A tryptophan on a helix, near the edge of a β-strand, is the landmark of this site on a PH domain-containing protein from Nitrospirota. The binder is an antibody Fv. All structures here, and the direction of every change in binding, are computed predictions that no measurement has confirmed.

Target: MHYVRIGKKALNLDSIAYCEVQAWQDELTVKVYFTGSANNTPLVFGEAEAKDLWKYLEYIAEKPV

Starting design: VH: QVQLVQSGAEVKKPGSSVKVSCKASGGIFSYAFISWVRQAPGQGLEWMGWIYPINGRTNYAQKFQGRVIITADESSNTAYMELNSLKSEDTAVYYCAKLIIFLDIRKGTIIGIVLDIWGQGTMVTVSS VL: DIVLTQTPLSLPVSLGDQASISCRSSQSVLYSKNNTFLHWYLQKPGQSPKLLIYKVSNRASGVPDRFSGSGSGTDFTLKISRVEAEDLGVYFCSQSVHGPPVTFGAGTKLELK

Backbone model:
């Protein structure tokens, strides 16, 4: 299992299905959608937590498409 | 509220170049991706490419590869699109847009994008 | 590239009518469950395009609930339950599955009879 610490939370990277990433007025928002969620309800990160999470994720956005 | 403000209309001769600017209000560029899309008069929309302003990485549509240069200046919250070797068929309104992106973490890939906020458009007319 | 075919290209209506616009893709735009990357934009006369609906059925902020999107696989529909004057313009479907390139339908002009 691969975990990252974001603020006071530990996220299991293996349980993440996909993320939605947007910036609005100086605020970064990352919504994390987990595998097996019946309602497809995301965990929403903003402010400092979103910036910390993005550091682990931005390498994906830097790849050639 | 949040706006992308583009530079004014341009009239150009064939063979020349144009550089359109797109300035974001606030600090939107800190983590935003910017796309460029054009629309010829009476025609549909055509995606040109995008940039991630923090590191300058770009992706261009095949049609524009070699003629388009997309750049950004994070310190001024401004993106630029330069189109070279202009032809009459490049006459269009050029739009910038801020993206929402979707990532598959396990596969490590971008799986979708949405053009969320659009600039007002910049008319570029190419005529001899 | 994935080709999007919109029908009709012109849709004359009276205010208060229901309207329905179709978008068909040449390939599936489904990535995974809950991730079908088919979107709708509205371009009002003299304005830039604006996001209306993303991922088939999600309304963008400020979009009235008289707009609804549906569909799956390769066949998608935008519906307007009661057309208002502010809804007139050109509707574009768009796909972005697997990221770029983004492609657009040719547009459907919603106009008064």
């Amino acid at each position: 299992m691969h975990y990252v610490r974001i603020g006071k939370k530990a996220l299991n990277l293996d349980s993440i299905a996909y993320c939605e990433v947007q910036a609005w007025q100086d605020e970064l928002t990352v919504k994390v959608y987990f595998t097996g969620s019946a309602n497809n309800t995301p965990l929403v990160f903003g402010e400092a937590e979103a910036k910390d999470l993005w550091k682990y994720l931005e390498y994906i956005a830097e790849k050639p498409v | 509220q949040v706006q992308l403000v583009q530079s004014g209309a341009e009239v150009k001769k064939p063979g020349s170049s144009v550089k359109v600017s797109c300035k974001a209000s606030g600090g939107i560029f800190s983590y935003a991706f910017i796309s460029w899309v054009r629309q010829a008069p009476g025609q549909g929309l055509e995606w040109m490419g995008w940039i991630y302003p923090i590191n300058g990485r770009t992706n261009y549509a095949q049609k524009f590869q070699g003629r388009v240069i997309i750049t950004a200046d994070e310190s001024s919250n401004t993106a630029y699109m330069e189109l070279n070797s202009l032809k009459s068929e490049d006459t269009a309104v050029y739009y910038c847009a801020k993206l929402i992106i979707f990532l598959d973490i396990r596969k490590g890939t971008i799986i979708g994008i949405v053009l969320d906020i659009w600039g007002q458009g910049t008319m570029v007319t190419v005529s001899s | 590239d994935i080709v999007l075919t919109q029908t009709p290209l012109s849709l004359p209506v009276s205010l208060g009518d229901q309207a329905s616009i179709s978008c068909r893709s040449s390939q599936s735009v489904l990535y995974s469950k809950n991730n079908t990357f088919l979107h709708w934009y509205l371009q009002k006369p003299g304005q830039s395009p604006k996001l209306l609906i993303y991922k088939v059925s999600n309304r963008a902020s400020g979009v009235p609930d008289r707009f609804s999107g549906s569909g799956s696989g390769t066949d998608f529909t935008l519906k307007i339950s009661r057309v208002e004057a502010e809804d007139l313009g050109v509707y574009f479907c768009s796909q972005s599955v697997h990221g770029p390139p983004v492609t657009f339908g040719a547009g459907t002009k919603l106009e008064l009879k």

Numbering runs sequentially along each chain. Binder residues are marked VH or VL, and unmarked residues, such as that tryptophan, W54, belong to the target. Each trial is compared with the parent sequence, the best design so far.

## Trial 1

Problem: VH G26 grazes D26, and VH D104 grazes A17, Y18 and I60. Up, down or flat: how does VH G26Q+D104Y affect predicted binding?

Solution: Far down. No reliable pose emerges, so contacts cannot explain the loss. Either larger side chain might crowd its loop.

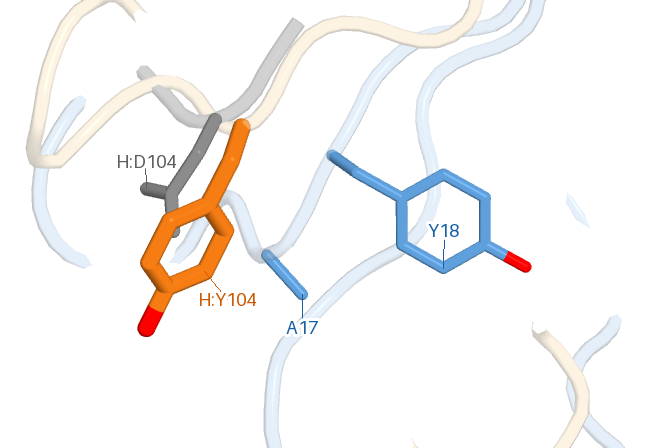
VH D104Y near A17 and Y18, with the old side chain gray, the new one orange and target residues blue. Dashes in these pictures mark polar contacts in a single prediction; the text counts only contacts that most of the models share.

## Trial 2

Problem: VH G108 hydrogen-bonds to K63 through its backbone, and VH I110 rests on A61. Does VH G108E+I110V improve predicted recognition?

Solution: Yes, and both edits are kept. VH E108 hydrogen-bonds to Y59, lies against Y59 and I60, and forms a salt bridge with K63, while VH V110 still meets A61. The glutamate probably helps by offering both a nonpolar stem and a charged tip, though it is not tested alone.

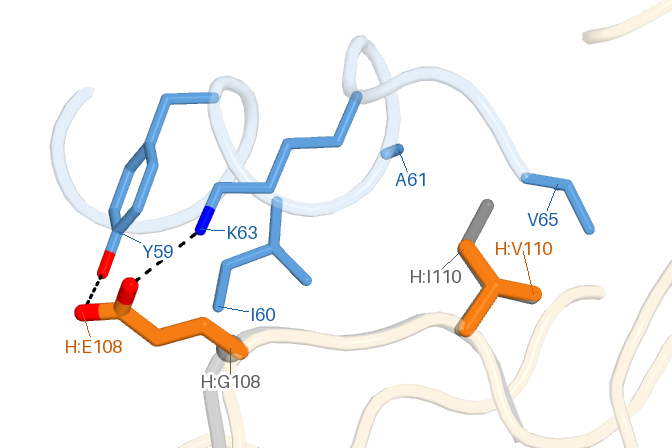
VH G108E+I110V beside Y59, I60, A61 and K63.

## Trial 3

Problem: VH I28 touches Q25 and D26, VH T109 skims I60, and VH I54 and VL L30 have no lasting contact. Is VH I28A+I54R+T109R with VL L30V predicted to bind more tightly?

Solution: Yes, and all four edits carry forward. VH R54 forms a salt bridge with E58, which VH Y52 now also packs against. VH A28 retains D26, while the other two positions remain peripheral. Pairing with the acidic helix is a plausible source of the gain.

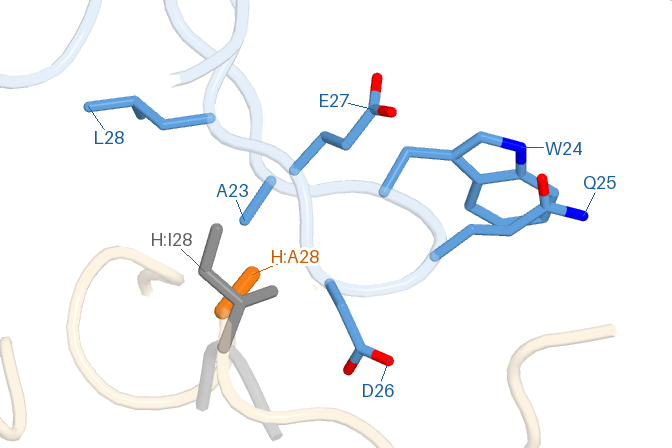
VH I28A near Q25 and D26.

## Trial 4

Problem: VH I100 lies on E20 and Q22. VH L103 makes a backbone hydrogen bond with C19 and nestles against V21, W54 and I60. Which way does VH I100M+L103I move predicted binding?

Solution: Sharply down. Both new residues keep the same partners, so the contacts leave this unexplained. Isoleucine branches closer to the backbone than leucine and may fit less well.

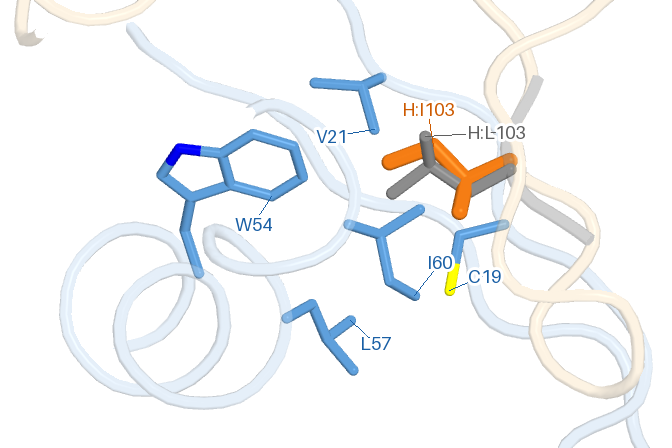
VH L103I among C19, V21, W54 and I60.

## Trial 5

Problem: VH Y31 packs against L28, K51 and W54, and VH I100 against E20 and Q22. Does VH Y31F+I100P improve modelled recognition?

Solution: No, it worsens. VH F31 keeps its partners, but VH P100 loses E20, and VH L103 slips off V21. Proline may distort the stretch of CDR-H3 that pairs with the target strand.

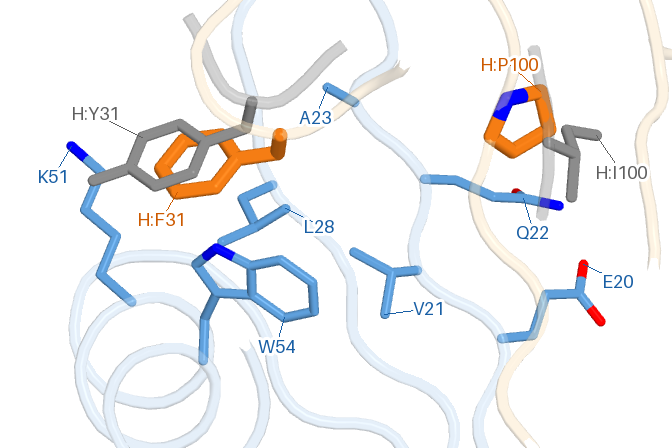
VH Y31F+I100P with E20, Q22, L28, K51 and W54.

## Trial 6

Problem: VH R54 pairs with E58, and VH E108 with Y59, I60 and K63. VH I105 contacts I16 through C19 and L57, and VL N34 touches N40. Is VH R54Y+I105L+E108G with VL N34D expected to bind more tightly?

Solution: No, far less tightly, with no dependable pose. Removing two salt-bridging side chains is a likely contributor, but the four edits cannot be separated.

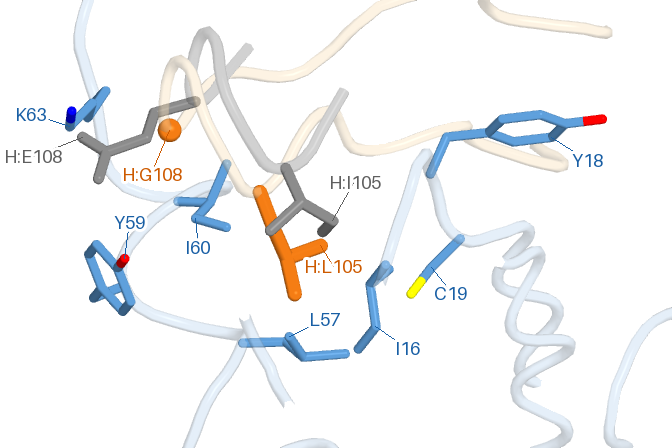
VH I105L+E108G with I16, C19, L57, Y59 and K63.

## Trial 7

Problem: VH R54 bridges to E58, while VH E108 engages Y59, I60 and K63. Does VH R54L+E108G send predicted binding up, down or nowhere?

Solution: Far down. Both replacements only brush the target, and VH K98 loses its hydrogen bond to A23. Together, the two charged residues appear to anchor the binder on the helical face.

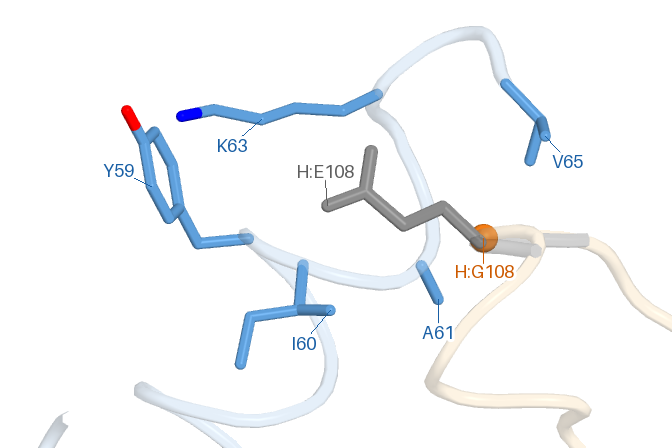
VH E108G beside Y59, I60 and K63.

## Trial 8

Problem: VH L103 bonds to the C19 backbone and packs on V21, W54 and I60, while VL N35 touches Y18. Does VH L103V with VL N35Y improve predicted recognition?

Solution: No, it declines. VL Y35 still meets Y18, but VH V103 no longer reaches V21, and VL N34 leaves N40. As in trial 4, a β-branched residue may be a poor substitute for this leucine.

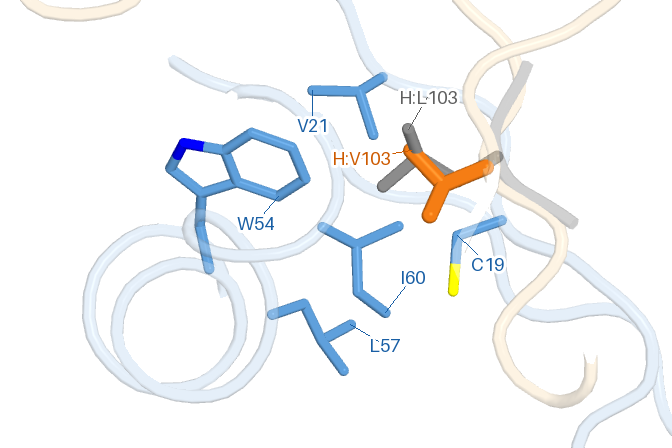
VH L103V among C19, V21, W54 and I60.

## Trial 9

Problem: VH A28 touches D26, and VH F102 covers Y18 and E20. VH A32 and VH R109 graze A23 and I60, respectively. Is VH A28R+A32L+F102L+R109Y predicted to bind more tightly?

Solution: No, much less tightly. The old partners remain and VH L32 presses on A23, but VH R28 brings positive charge near K51. Repulsion or the lost aromatic ring at VH 102 could contribute.

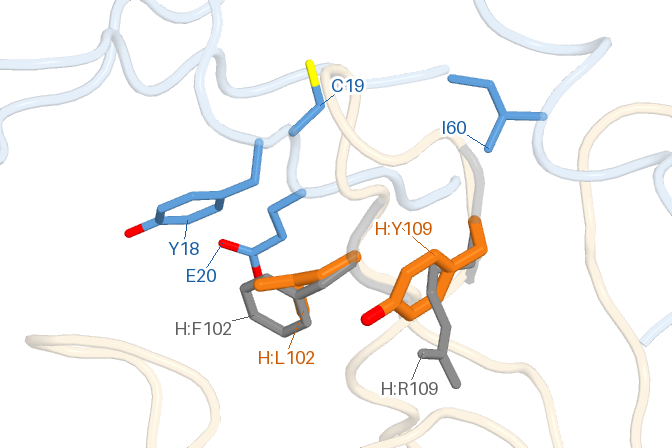
VH F102L+R109Y near Y18, E20 and I60.

## Trial 10

Problem: VH N55 skims E62. VH I105 packs against I16, Y18, C19 and L57, with a backbone bond to A17. Up, down or flat: what is predicted for VH N55S+I105V?

Solution: Up, and both edits join the parent sequence. VH S55 settles against E62. VH V105 gives up A17, Y18 and C19 but sits among I16, L57 and I60. The smaller side chains may simply seat better.

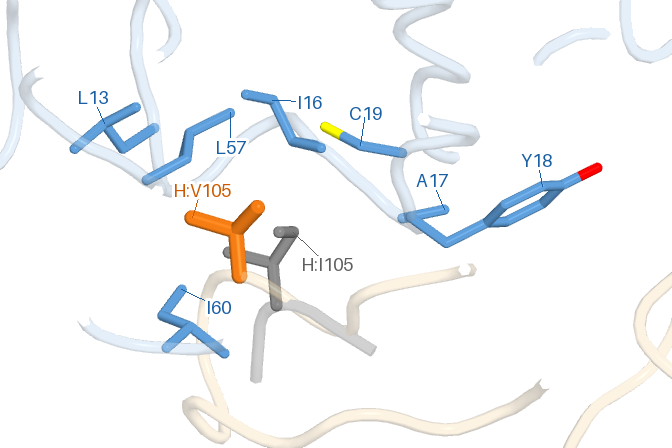
VH I105V near I16, C19, L57 and I60.

## Trial 11

Problem: VH Y31 spans L28, K51 and W54, and VH R106 brushes D14 and I16. Does VH Y31I+R106K improve computed recognition?

Solution: No, it worsens. VH K106 gains a hydrogen bond to the D14 backbone, but VH I31 retains only L28. An aromatic ring is probably needed to reach K51 and W54 as well.

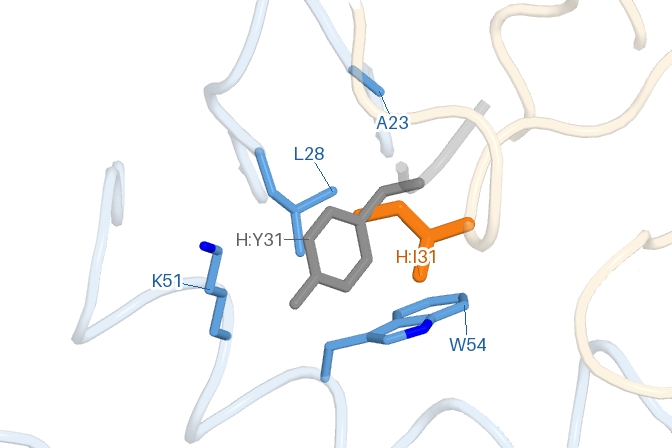
VH Y31I beside L28, K51 and W54.

## Trial 12

Problem: VH I101 pairs backbones with V21, and VH F102 lies on Y18 and E20. Is VH I101Y+F102R expected to bind more tightly?

Solution: No, about as tightly, so the parent sequence stays. VH Y101 keeps the backbone bond and packs on V21 and W54. VH R102 leaves Y18 but gains a salt bridge with E20 and a hydrogen bond to Y33. Lost packing, including that of VH F33 on W54, may offset these gains.

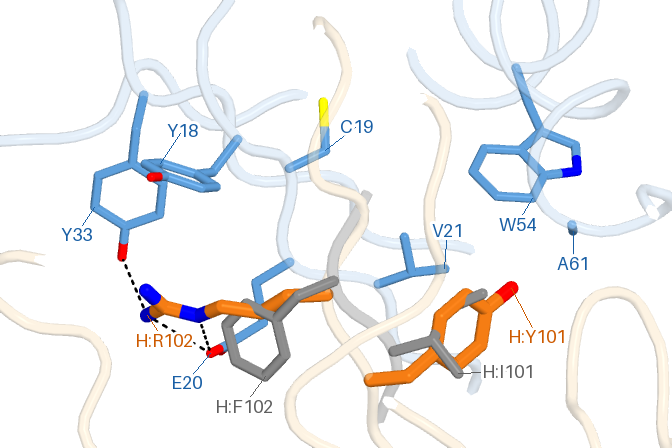
VH I101Y+F102R with Y18, E20, V21, Y33 and W54.

## Trial 13

Problem: VH Y52 hydrogen-bonds to W54 and E58 and packs on E58 and E62. VH N59 touches V65, VH I101 pairs with V21, and VL K55 grazes Y18. How does VH Y52R+N59G+I101V with VL K55P shift predicted binding?

Solution: Down. VH R52 forms salt bridges with E58 and E62 but loses W54. VH V101 keeps its backbone bond, while VH G59 and VL P55 make no lasting contact. The added charge pairs apparently fail to cover the losses.

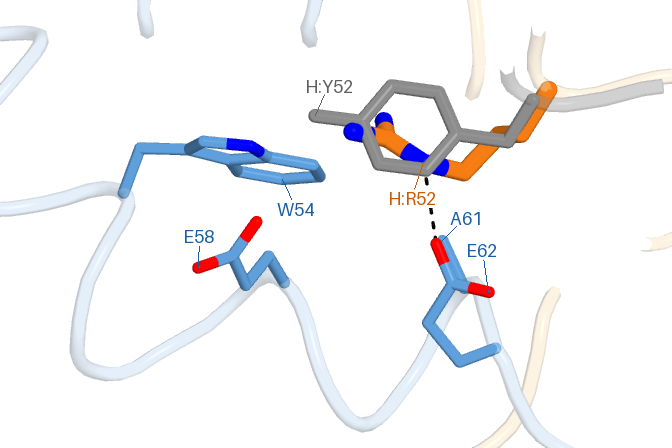
VH Y52R near W54, E58 and E62.

## Trial 14

Problem: VH I111 lightly touches Y18, as VH D116 does Q22. Does VH I111Y+D116Y improve predicted recognition?

Solution: No, it is essentially unaffected, and neither edit is kept. VH Y111 packs on Y18 and VH Y116 on W24, but VH V2 and VH K98 lose W24. One set of contacts seems to replace another.

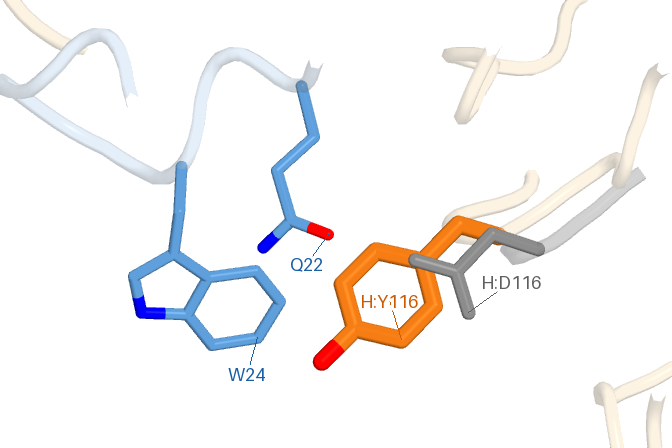
VH D116Y beside Q22 and W24.

## Trial 15

Problem: VH L103 bonds to C19 and packs on W54 and I60, and VH V105 meets I16, L57 and I60. VH R106 skims D14 and I16, while VH E108 holds Y59, I60 and K63. Is VH L103V+V105F+R106K+E108K predicted to bind more tightly?

Solution: No, far less tightly. VH V103 loses W54, VH F105 trades I60 for L13, and VH K106 bonds to the D14 backbone. VH K108 retains only I60. Charge reversal near K63 and disturbed hydrophobic packing are both plausible causes.

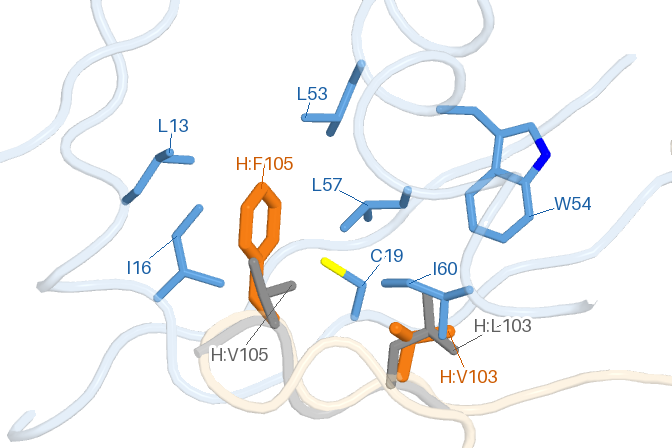
VH L103V+V105F among L13, I16, W54, L57 and I60.

## Trial 16

Problem: VH Y52 engages W54, E58 and E62, and VH L103 contacts C19, W54 and I60. VH E108 holds Y59, I60 and K63, and VH I117 touches W24. Up, down or flat: how does VH Y52L+L103D+E108Y+I117L affect modelled binding?

Solution: Steeply down. VH L52 and VH L117 lose steady contact, VH Y108 only grazes I60 and E62, and VH D103 keeps just C19. Placing a carboxylate in a hydrophobic groove probably adds to the cost.

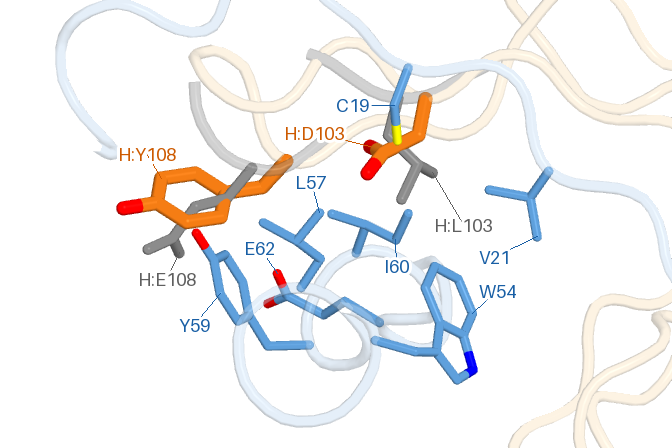
VH L103D+E108Y with C19, W54, Y59, I60 and E62.

## Trial 17

Problem: VH S30 hydrogen-bonds to D26, and VH E108 engages Y59, I60 and K63. VL N34 touches N40, and VL Y54 brushes E20. Does VH S30G+E108N with VL N34Y+Y54R improve predicted recognition?

Solution: No, it holds about level, and the parent sequence stays. VH G30 loses D26, and VH N108 loses K63 but keeps Y59 and I60. VL Y34 bonds to the A38 backbone, and VL R54 pairs with E20, though close to the positive K31. The K63 salt bridge may be dispensable, or the VL gains may compensate.

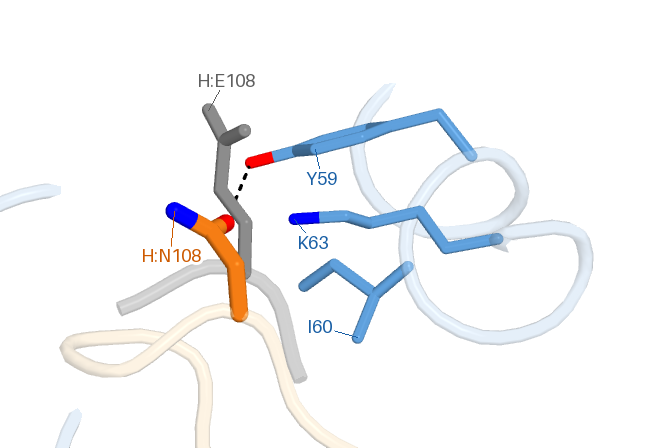
VH E108N beside Y59, I60 and K63.

## Trial 18

Problem: VH I117 rests on W24, and VL N35 on Y18. Is VH I117N with VL N35S expected to bind more tightly?

Solution: No, about equally, and the edits are dropped. Both new residues keep their partners, and VL N34 gains a backbone hydrogen bond to Y18. Both positions seem to tolerate small polar side chains.

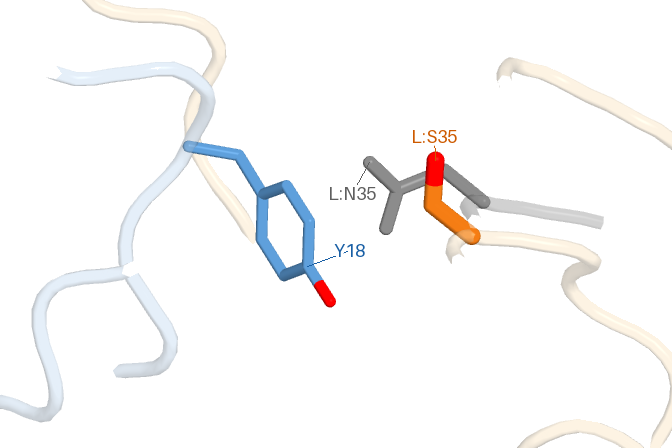
VL N35S beside Y18.

## What the target wants

The best design comes from trial 10 and carries VH I28A+I54R+N55S+I105V+G108E+T109R+I110V with VL L30V. It is predicted to bind far better than the starting design, with moderate confidence in the modelled interface.

Final design: VH: QVQLVQSGAEVKKPGSSVKVSCKASGGAFSYAFISWVRQAPGQGLEWMGWIYPRSGRTNYAQKFQGRVIITADESSNTAYMELNSLKSEDTAVYYCAKLIIFLDVRKERVIGIVLDIWGQGTMVTVSS VL: DIVLTQTPLSLPVSLGDQASISCRSSQSVVYSKNNTFLHWYLQKPGQSPKLLIYKVSNRASGVPDRFSGSGSGTDFTLKISRVEAEDLGVYFCSQSVHGPPVTFGAGTKLELK

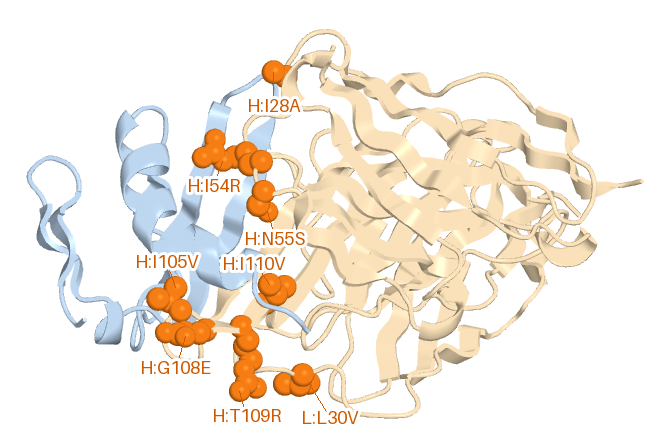
The final complex, with the target pale blue, the binder pale orange and side chains that differ from the start shown as orange spheres.

The predictions favor a CDR-H3 that pairs its backbone with C19 and V21, placing leucine at VH 103 against W54 and I60 and a compact valine at VH 105 among I16, L57 and I60. Around W54, they favor tyrosines at VH 31 and VH 52. Along the helical face, they favor arginine at VH 54 for E58, a small residue at VH 55 beside E62, and a polar side chain at VH 108 that hydrogen-bonds to Y59, with glutamate also reaching K63.

Because the edits came in groups, individual preferences remain inferences. The predictions argue against β-branched or acidic residues at VH 103, proline at VH 100, positive charge near K51 or K63, and removing both helix salt bridges together. Added contacts around Y18, E20 and W24 bring no clear predicted gain.